Antibody mutations at an interface with MoaD

The starting design was an antibody Fv directed at MoaD, a molybdopterin synthase subunit from Thermosipho. All structures and binding outcomes here were predicted by computation, and none was measured.

Target: MKVNFIGGIRYLIGIKELEVNFGNLDDIFKEISKKIGKTLNFIIDKENNKTFVVLKENGKELRFSVVIHNNGENILKKEQLEDGDLSIIMPVGGG

Starting design: VH: QVQLVQSGAEVKKPGASVKVSCKAFGYTFTNYDIHWVRQAPGQGLEWVGNIDTDDGETNYAQKFQGRVTMTRDTSISTAYMELSRLRSDDTAVYYCARQGNTLGFFDIWGQGTMVTVSS VL: DIQMTQSPSSVSASVGDRVTIACRASESVELILNWYQQRPGKAPQLLIYAAIILQSGVPSRFSGSGSGTDFTLTINSLQPEDFATYYCQQMYSDPSTFGGGTKLEIK

In silico complex, binder last:
């Protein structure tokens, strides 16, 4: 599975893409965390239709709004992930 | 000691080109992007562009598209910025800066290269 | 492009004073906002990254706050070495952009 980092998240993470084993989001984020040498987690808020990534830095948790797509479809609209591509996007011009 | 050392000051005429070098010391050059930032006399900081030192991919501010070329030579840990068709308002100090691995900050800056464009 | 507006453009203060410098983004940059100090004739130096995190070796009298569009750099108990120009920078989207700077002068 290919994970793509789109927009300002590239500077947050320090990489543009990563090949990972297909699995659930927890396993994918564990692989990303190993690659970057820092803990990166996610938060899914289905009630408010929001997704966040959480980076641990110097004992602090930094939360950033993102959109996560799997094979071009927002994961909030999917029941499960499919093998292929995962895109983690910091949208330009959006909060 | 981690540092970036830039080439010396340049005096150019309008219409000429300038190539500024930025040599990295004390770290693995290909692990960190290099950004270029300029500062006209008495003015603020302006981002010119960046280069991924590992694959050579570049991004330029639209203002400089078609006039700037950023390259690197990984064998000597050196980044370059070439600016063509110089005009007097290109007179500035040009800095190279290393982007930290995460969180998008410039943690190491070169000493700056003064480029003067005068007729 | 995201426009960064700093205020004030200059401030006069005395050693021991507390100074605040504001930075406003034209759209949200979340926490991807950095602060630099530039002394005359020198390259900028990183003070604060991710809006609130002090760079290693920066004195604790410096602090950053804010998120989204409104950010503040605070310097408690000014020292002689703090008289410089301060810039904010967003790295949320390309092109990266800087504020116009705030010059801190001795009164």
């Amino acid at each position: 599975m290919k994970v793509n980092f789109i927009g300002g998240i590239r500077y947050l993470i320090g990489i543009k893409e990563l090949e990972v084993n297909f699995g659930n989001l927890d396993d994918i984020f564990k692989e990303i965390s190993k690659k970057i040498g820092k803990t990166l987690n996610f938060i899914i808020d289905k009630e408010n239709n929001k997704t966040f990534v959480v980076l641990k830095e110097n004992g602090k948790e930094l939360r950033f709004s993102v959109v996560i797509h799997n094979n071009g479809e927002n994961i909030l609209k999917k029941e499960q992930l499919e093998d292929g591509d995962l895109s983690i996007i910091m949208p330009v011009g959006g909060g | 000691q981690v540092q970036l050392v830039q080439s010396g000051a340049e005096v150019k005429k309008p219409g000429a080109s300038v190539k500024v070098s930025c040599k990295a010391f004390g770290y693995t050059f290909t692990n960190y992007d290099i950004h270029w930032v300029r500062q006209a006399p008495g003015q603020g900081l302006e981002w010119v562009g960046n280069i991924d030192t590992d694959d050579g991919e570049t991004n330029y501010a639209q203002k400089f598209q078609g006039r700037v070329t950023m390259t690197r030579d990984t064998s000597i840990s050196t980044a370059y910025m070439e600016l063509s068709r110089l005009r007097s308002d290109d007179t500035a100090v040009y800095y190279c800066a290393r982007q930290g691995n995460t969180l998008g900050f410039f943690d190491i800056w070169g000493q700056g290269t003064m480029v003067t464009v005068s007729s | 492009d995201i426009q960064m507006t700093q205020s004030p453009s200059s401030v006069s203060a005395s050693v021991g004073d507390r100074v605040t410098i504001a930075c406003r983004a034209s759209e949200s940059v979340e926490l991807i906002l950095n602060w630099y100090q530039q002394r005359p004739g020198k390259a900028p130096q990183l003070l604060i990254y991710a809006a609130i995190i002090l760079q290693s070796g920066v004195p604790s009298r410096f602090s950053g706050s804010g998120s989204g569009t409104d950010f503040t750099l605070t310097i408690n108990s000014l020292q002689p070495e703090d008289f410089a120009t301060y810039y904010c920078q967003q790295m949320y989207s390309d092109p990266s952009t800087f504020g116009g700077g705030t010059k801190l002068e001795i009164k």

Numbering runs sequentially along each chain, without an antibody scheme. Heavy-chain CDR-H3 lay against target Tyr11 and Leu12, in a helix, while heavy-chain Asp52 and Glu57 paired with target Lys16. Light-chain CDR-L1 covered the target strand bearing Leu62, Phe64 and Ser65, and CDR-L3 reached target Arg10, Tyr11 and Met90. Each mutant was made from the best design so far, the incumbent.

1. With alanine in place of light-chain Ser28 and glutamine in place of light-chain Glu30, predicted affinity was far higher than at the start. Position 28 made no steady contact either way. Glutamine kept glutamate's packing on target Phe64 and Ser65 and its hydrogen bond to the Ser65 backbone, though not to the side chain. Light-chain Tyr92 gained packing on target Pro91. A neutral amide may suit this partly aromatic patch better than a charge, but neither mutation was isolated. Both were carried forward.

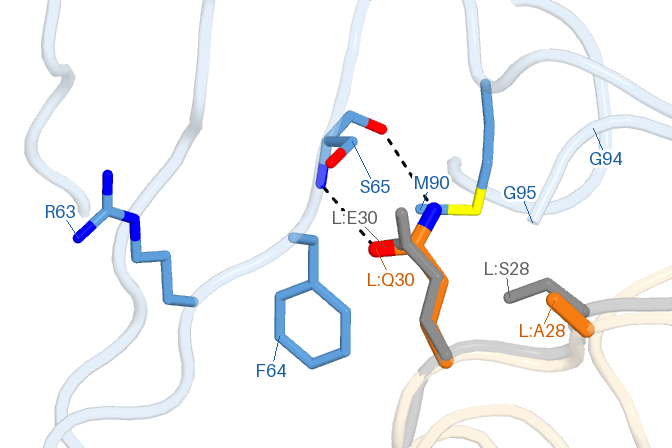
Light-chain Glu30 to glutamine and Ser28 to alanine, with old side chains gray, new ones orange, and target residues including Phe64 and Ser65 blue. The close-ups each come from a single predicted structure, whose polar contacts are dashed; some don't hold up in repeat predictions, and the text doesn't count them.

2. With glutamate in place of heavy-chain Thr102 and valine in place of light-chain Tyr92, predicted binding fell sharply. Threonine had contacted target Ile13 and Lys38, and tyrosine target Met90 and Pro91. The mutant could not be placed reliably, so its contacts offered no explanation. The incumbent stayed.

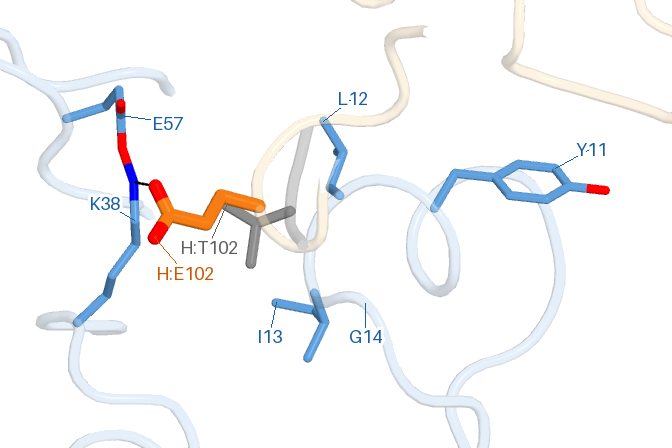
Heavy-chain Thr102 to glutamate, with target Ile13, Lys38 and Glu57.

3. The mutant with serine in place of light-chain Met91 and aspartate in place of light-chain Tyr92 was predicted to underperform the incumbent badly. The original pair had covered target Tyr11, Met90 and Pro91. Small polar residues probably could not replace that packing, although no dependable structure emerged. Neither was kept.

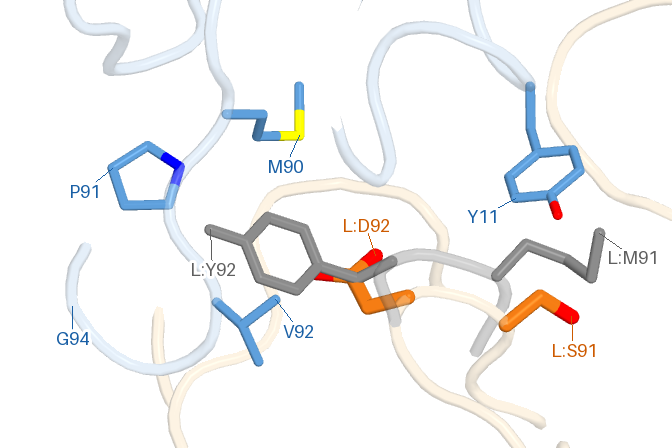
Light-chain Met91 to serine and Tyr92 to aspartate, with target Tyr11, Met90 and Pro91.

4. Tyrosine in place of heavy-chain Asp52, with glutamate in place of light-chain Leu31, appeared to impair modelled binding. A salt bridge to target Lys16 became simple packing, and position 31 lost its hold on target Leu62 and Phe64, nonpolar partners ill suited to a carboxylate. Either loss could have mattered, and the pair was dropped.

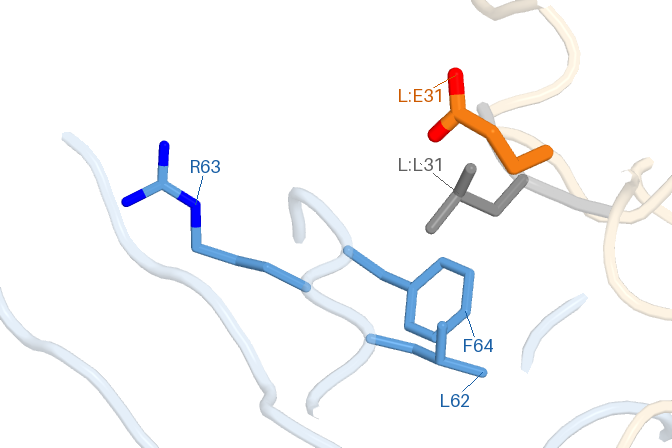
Light-chain Leu31 to glutamate, with target Leu62, Arg63 and Phe64.

5. With valine in place of heavy-chain Asn50 and glycine in place of heavy-chain Asp52, predicted affinity was similar. The hydrogen bond from position 50 to target Tyr11 and the salt bridge from position 52 to target Lys16 both disappeared. That bridge therefore seemed dispensable, pointing toward light-chain Leu31 as the costlier loss in mutant 4. The incumbent remained.

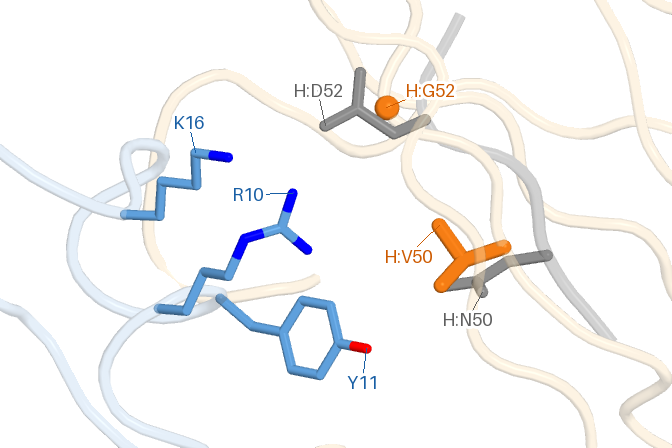
Heavy-chain Asn50 to valine and Asp52 to glycine, with target Arg10, Tyr11 and Lys16.

6. With leucine in place of light-chain Tyr49 and arginine in place of light-chain Tyr92, computed binding dropped steeply. Framework position 49 lost its packing and hydrogen bond with target Glu57. Arginine touched target Met90 and bonded to the backbones of target Gly8 and Pro91, but lacked tyrosine's packing on that proline. Hydrogen bonds were apparently not enough, and both mutations were discarded.

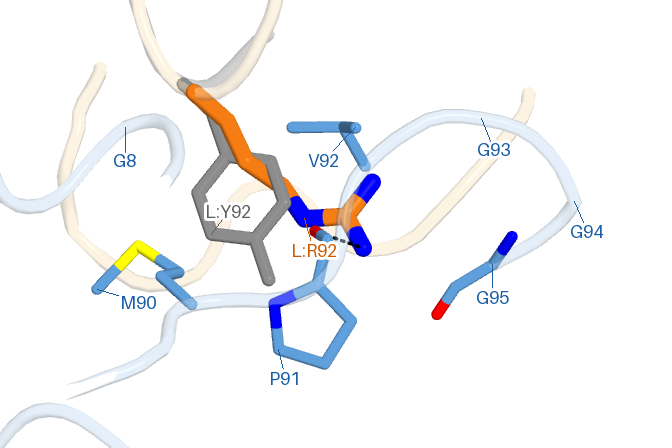
Light-chain Tyr92 to arginine, with target Gly8, Met90 and Pro91.

7. The mutant with leucine in place of heavy-chain Gln99 and arginine in place of heavy-chain Phe105 was predicted to outperform the incumbent. Leucine packed against target Tyr11 as glutamine had, and arginine grazed target Glu57, where phenylalanine had made no steady contact. Heavy-chain His35 now met target Tyr11, while heavy-chain Leu103 gained target Leu62 and Phe64 but lost its backbone bond to Tyr11. A less polar neighbor for that ring, or charge attraction to the glutamate, may have helped. This became the incumbent.

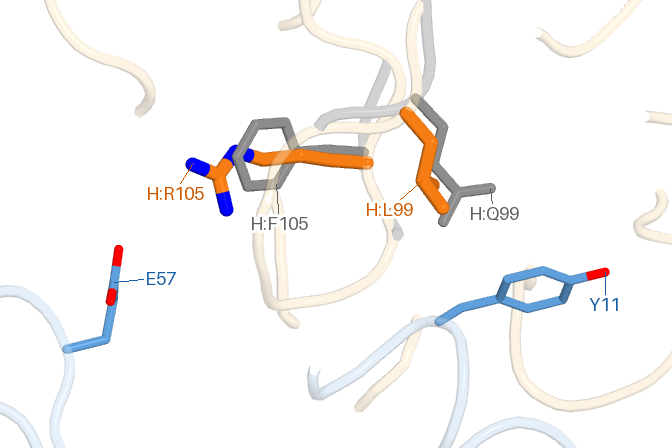
Heavy-chain Gln99 to leucine and Phe105 to arginine, with target Tyr11 and Glu57.

8. Leucine in place of light-chain Tyr92, with tryptophan in place of light-chain Asp94, appeared to impair predicted binding severely. Leucine retained target Met90 but lost Gly8 and Pro91. Tryptophan rested on target Tyr11 without aspartate's hydrogen bond to it or salt bridge to target Arg10. Nonpolar bulk seemed a poor substitute for these specific interactions, and neither mutation was kept.

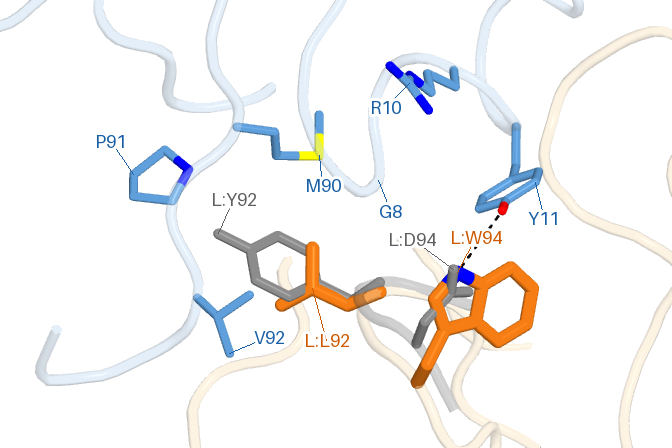
Light-chain Tyr92 to leucine and Asp94 to tryptophan, with target Arg10, Tyr11, Met90 and Pro91.

9. With glutamate in place of light-chain Gln30 and phenylalanine in place of light-chain Ile52, expected affinity was far lower. Glutamate only brushed target Arg63, Phe64 and Ser65, losing glutamine's packing and hydrogen bond. Phenylalanine kept target Leu62 and added Lys60, while light-chain Leu31 and Ile53 lost contacts there. The restored charge, crowding by the ring, or both may have been responsible. The incumbent stood.

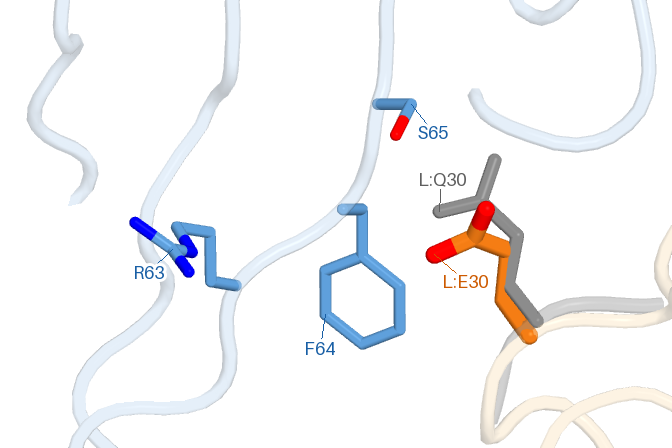
Light-chain Gln30 to glutamate, with target Arg63, Phe64 and Ser65.

10. With isoleucine in place of heavy-chain Thr102 and methionine in place of light-chain Tyr49, predicted binding stayed about level. Isoleucine preserved the packing on target Lys38, whereas methionine let go of target Glu57. That contact thus looked expendable, casting suspicion on light-chain position 92 in mutant 6. The pair was not adopted.

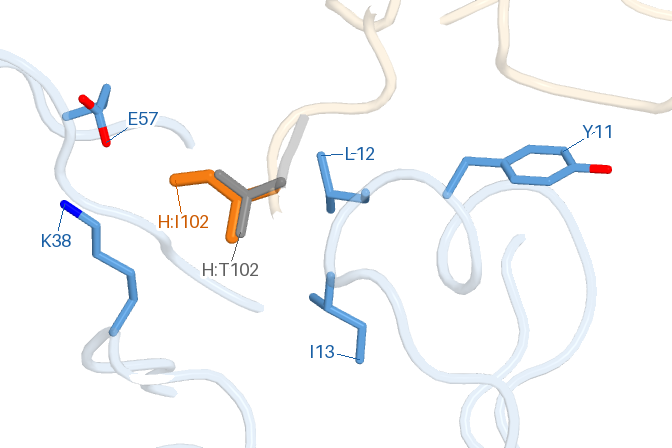
Heavy-chain Thr102 to isoleucine, with target Ile13 and Lys38.

11. The mutant with glutamate in place of light-chain Ile53 and phenylalanine in place of light-chain Tyr92 was predicted to fall far short of the incumbent. Glutamate exchanged packing on target Asn58 and Lys60 for a hydrogen bond and a salt bridge. Phenylalanine held target Met90 but lost Gly8 and Pro91. This suggested a role for the tyrosine hydroxyl, although the glutamate could have contributed. Both were dropped.

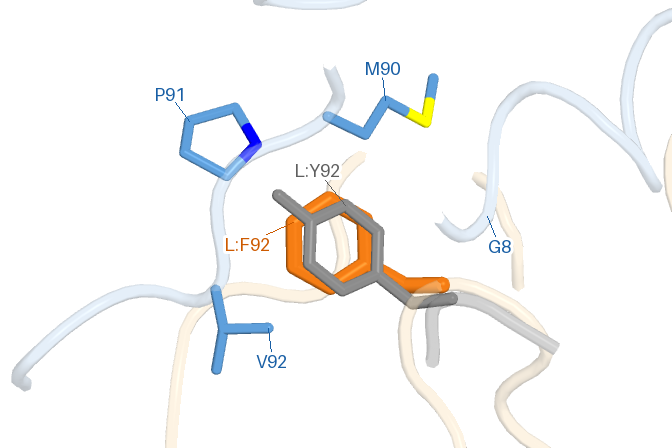
Light-chain Tyr92 to phenylalanine, with target Gly8, Met90 and Pro91.

12. Phenylalanine in place of heavy-chain Asn50, with asparagine in place of light-chain Gln30, appeared to leave modelled binding essentially unchanged. Phenylalanine traded a hydrogen bond to target Tyr11 for packing. Asparagine reproduced glutamine's contacts with target Phe64 and Ser65, suggesting that either neutral amide fitted. The incumbent was retained.

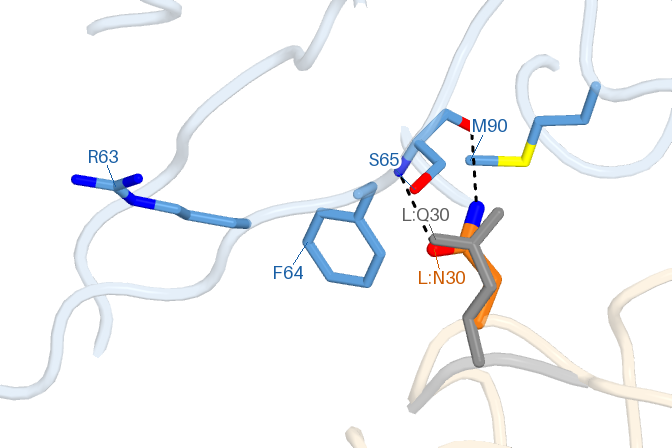
Light-chain Gln30 to asparagine, with target Phe64 and Ser65.

13. With tryptophan in place of heavy-chain Asn50 and leucine in place of light-chain Met91, predicted affinity was similar. Tryptophan preserved the hydrogen bond to target Tyr11 and added packing on target Arg10, while leucine met Tyr11 as methionine had. Both seemed to fill the existing roles without net benefit, and the incumbent stayed.

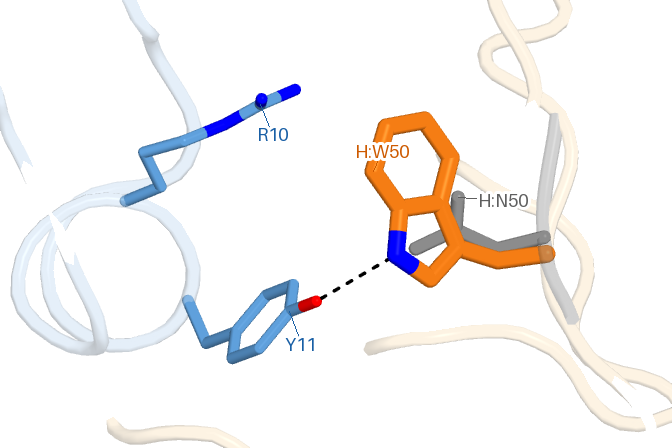
Heavy-chain Asn50 to tryptophan, with target Arg10 and Tyr11.

14. With leucine in place of heavy-chain Glu57 and valine in place of light-chain Ile32, computed binding held roughly steady. Leucine gave up a salt bridge to target Lys16, and the shorter valine kept target Leu12 and Phe64 but no longer reached Met90. Both losses seemed tolerable, though neither mutation was carried forward.

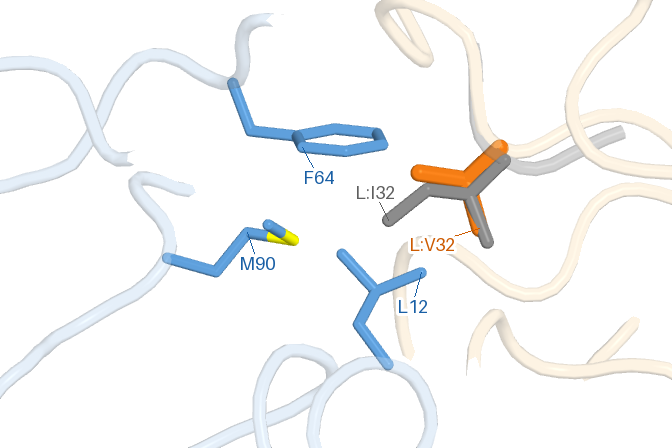
Light-chain Ile32 to valine, with target Leu12, Phe64 and Met90.

15. Serine in place of light-chain Met91 and aspartate in place of light-chain Tyr92, now made in the newer incumbent, were predicted to underperform it by a wide margin. As in mutant 3, no trustworthy complex emerged. Lost packing on target Tyr11, Met90 and Pro91 remained a plausible cause, and the pair was discarded.

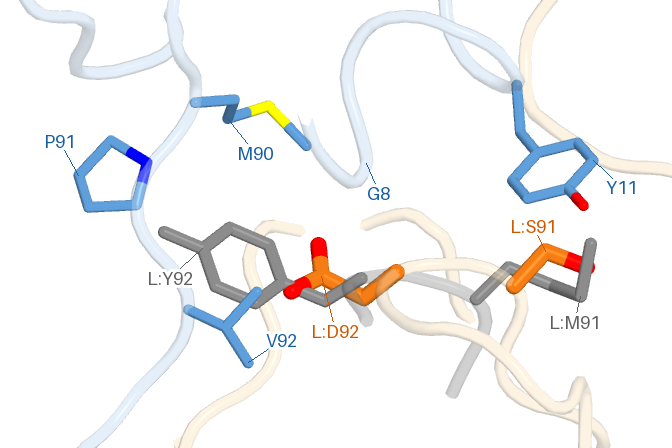
Light-chain Met91 to serine and Tyr92 to aspartate, with target Gly8, Tyr11, Met90 and Pro91.

16. Tyrosine in place of heavy-chain Leu103, with methionine in place of light-chain Glu27, appeared to improve predicted binding. Tyrosine kept the backbone bond to target Leu12 and packing on target Leu12, Leu55, Glu57 and Leu62, losing Phe64 but adding a hydrogen bond to Glu57. Methionine only skimmed target Gly93, whose backbone glutamate had bonded. A ring offering both packing and a polar tip was a plausible, unisolated source of the gain. This became the incumbent.

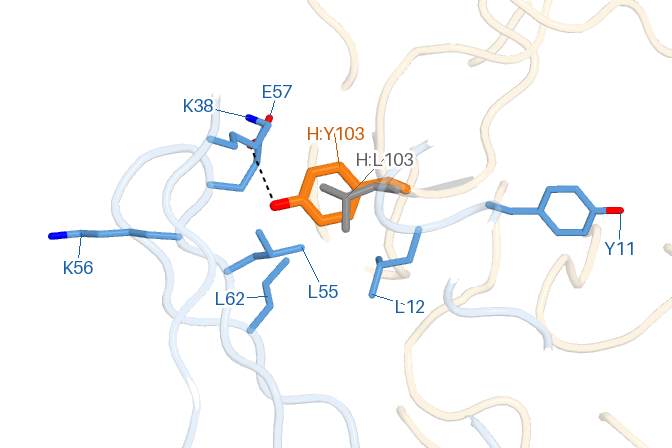
Heavy-chain Leu103 to tyrosine, with target Leu12, Leu55, Glu57 and Leu62.

17. With leucine in place of heavy-chain Glu57 and arginine in place of light-chain Ile32, predicted affinity was far lower. No reliable binding geometry was found. Because the same leucine had been tolerated in mutant 14, the likelier cause was a long, charged side chain where isoleucine had met nonpolar target Phe64 and Met90. The incumbent remained.

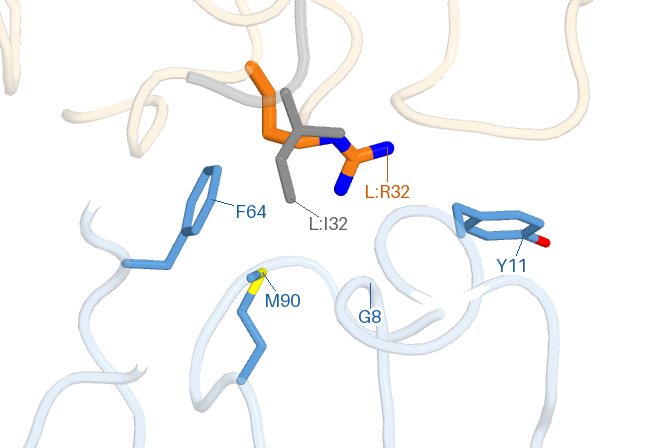
Light-chain Ile32 to arginine, with target Phe64 and Met90.

18. With leucine in place of heavy-chain Tyr103 and aspartate in place of light-chain Leu31, expected binding went down. Leucine regained target Phe64 but surrendered the hydrogen bond to target Glu57. Aspartate, like glutamate in mutant 4, lost contact with target Leu62 and Phe64. Either mutation could have contributed, and neither was kept.

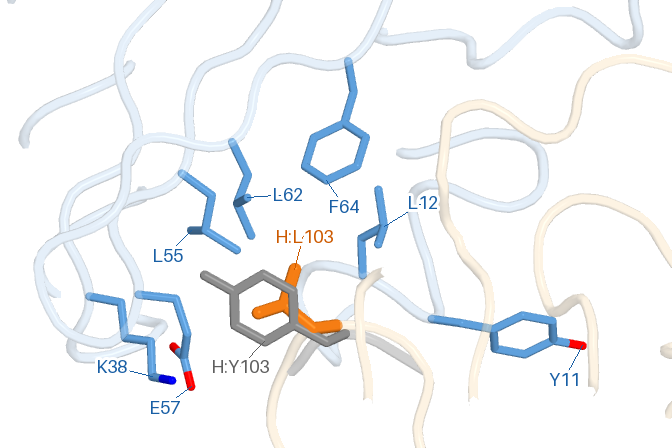
Heavy-chain Tyr103 to leucine, with target Leu12, Glu57, Leu62 and Phe64.

The best design was mutant 16, predicted to bind far better than the start. It carried heavy-chain Leu99, Tyr103 and Arg105 and light-chain Met27, Ala28 and Gln30.

Final design: VH: QVQLVQSGAEVKKPGASVKVSCKAFGYTFTNYDIHWVRQAPGQGLEWVGNIDTDDGETNYAQKFQGRVTMTRDTSISTAYMELSRLRSDDTAVYYCARLGNTYGRFDIWGQGTMVTVSS VL: DIQMTQSPSSVSASVGDRVTIACRASMAVQLILNWYQQRPGKAPQLLIYAAIILQSGVPSRFSGSGSGTDFTLTINSLQPEDFATYYCQQMYSDPSTFGGGTKLEIK

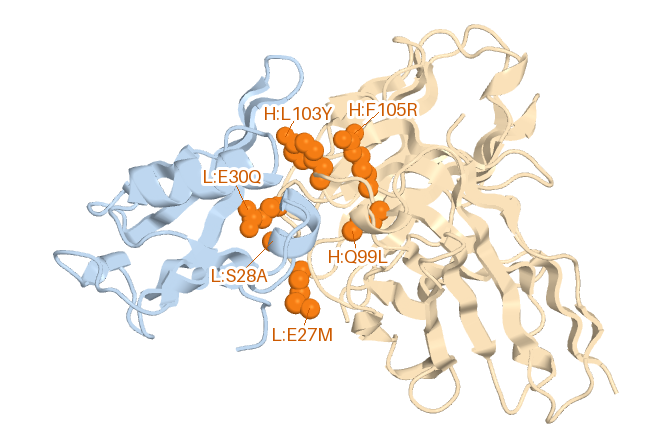
The final complex, with the target pale blue, the binder pale orange, and side chains that differ from the start as orange spheres.

Around the target helix, the predictions favored heavy-chain Leu99 against target Tyr11, introduced together with heavy-chain Arg105, and heavy-chain Tyr103 spanning target Leu12, Leu55 and Leu62 while bonding to target Glu57. In the light chain they favored a neutral amide at 30, aliphatic side chains at 31 and 32 against target Phe64, methionine or leucine at 91, and aspartate at 94 beside target Arg10. Most consistently, they favored light-chain Tyr92 against target Met90 and Pro91: every mutant lacking it fared far worse, though each carried another mutation.

Heavy-chain position 50, light-chain Tyr49's contact with target Glu57, and individual salt bridges to target Lys16 appeared negotiable. With the caution that all mutations came in pairs, the predictions argued against acidic residues at light-chain 30 and 31, arginine at light-chain 32, and replacing light-chain Tyr92.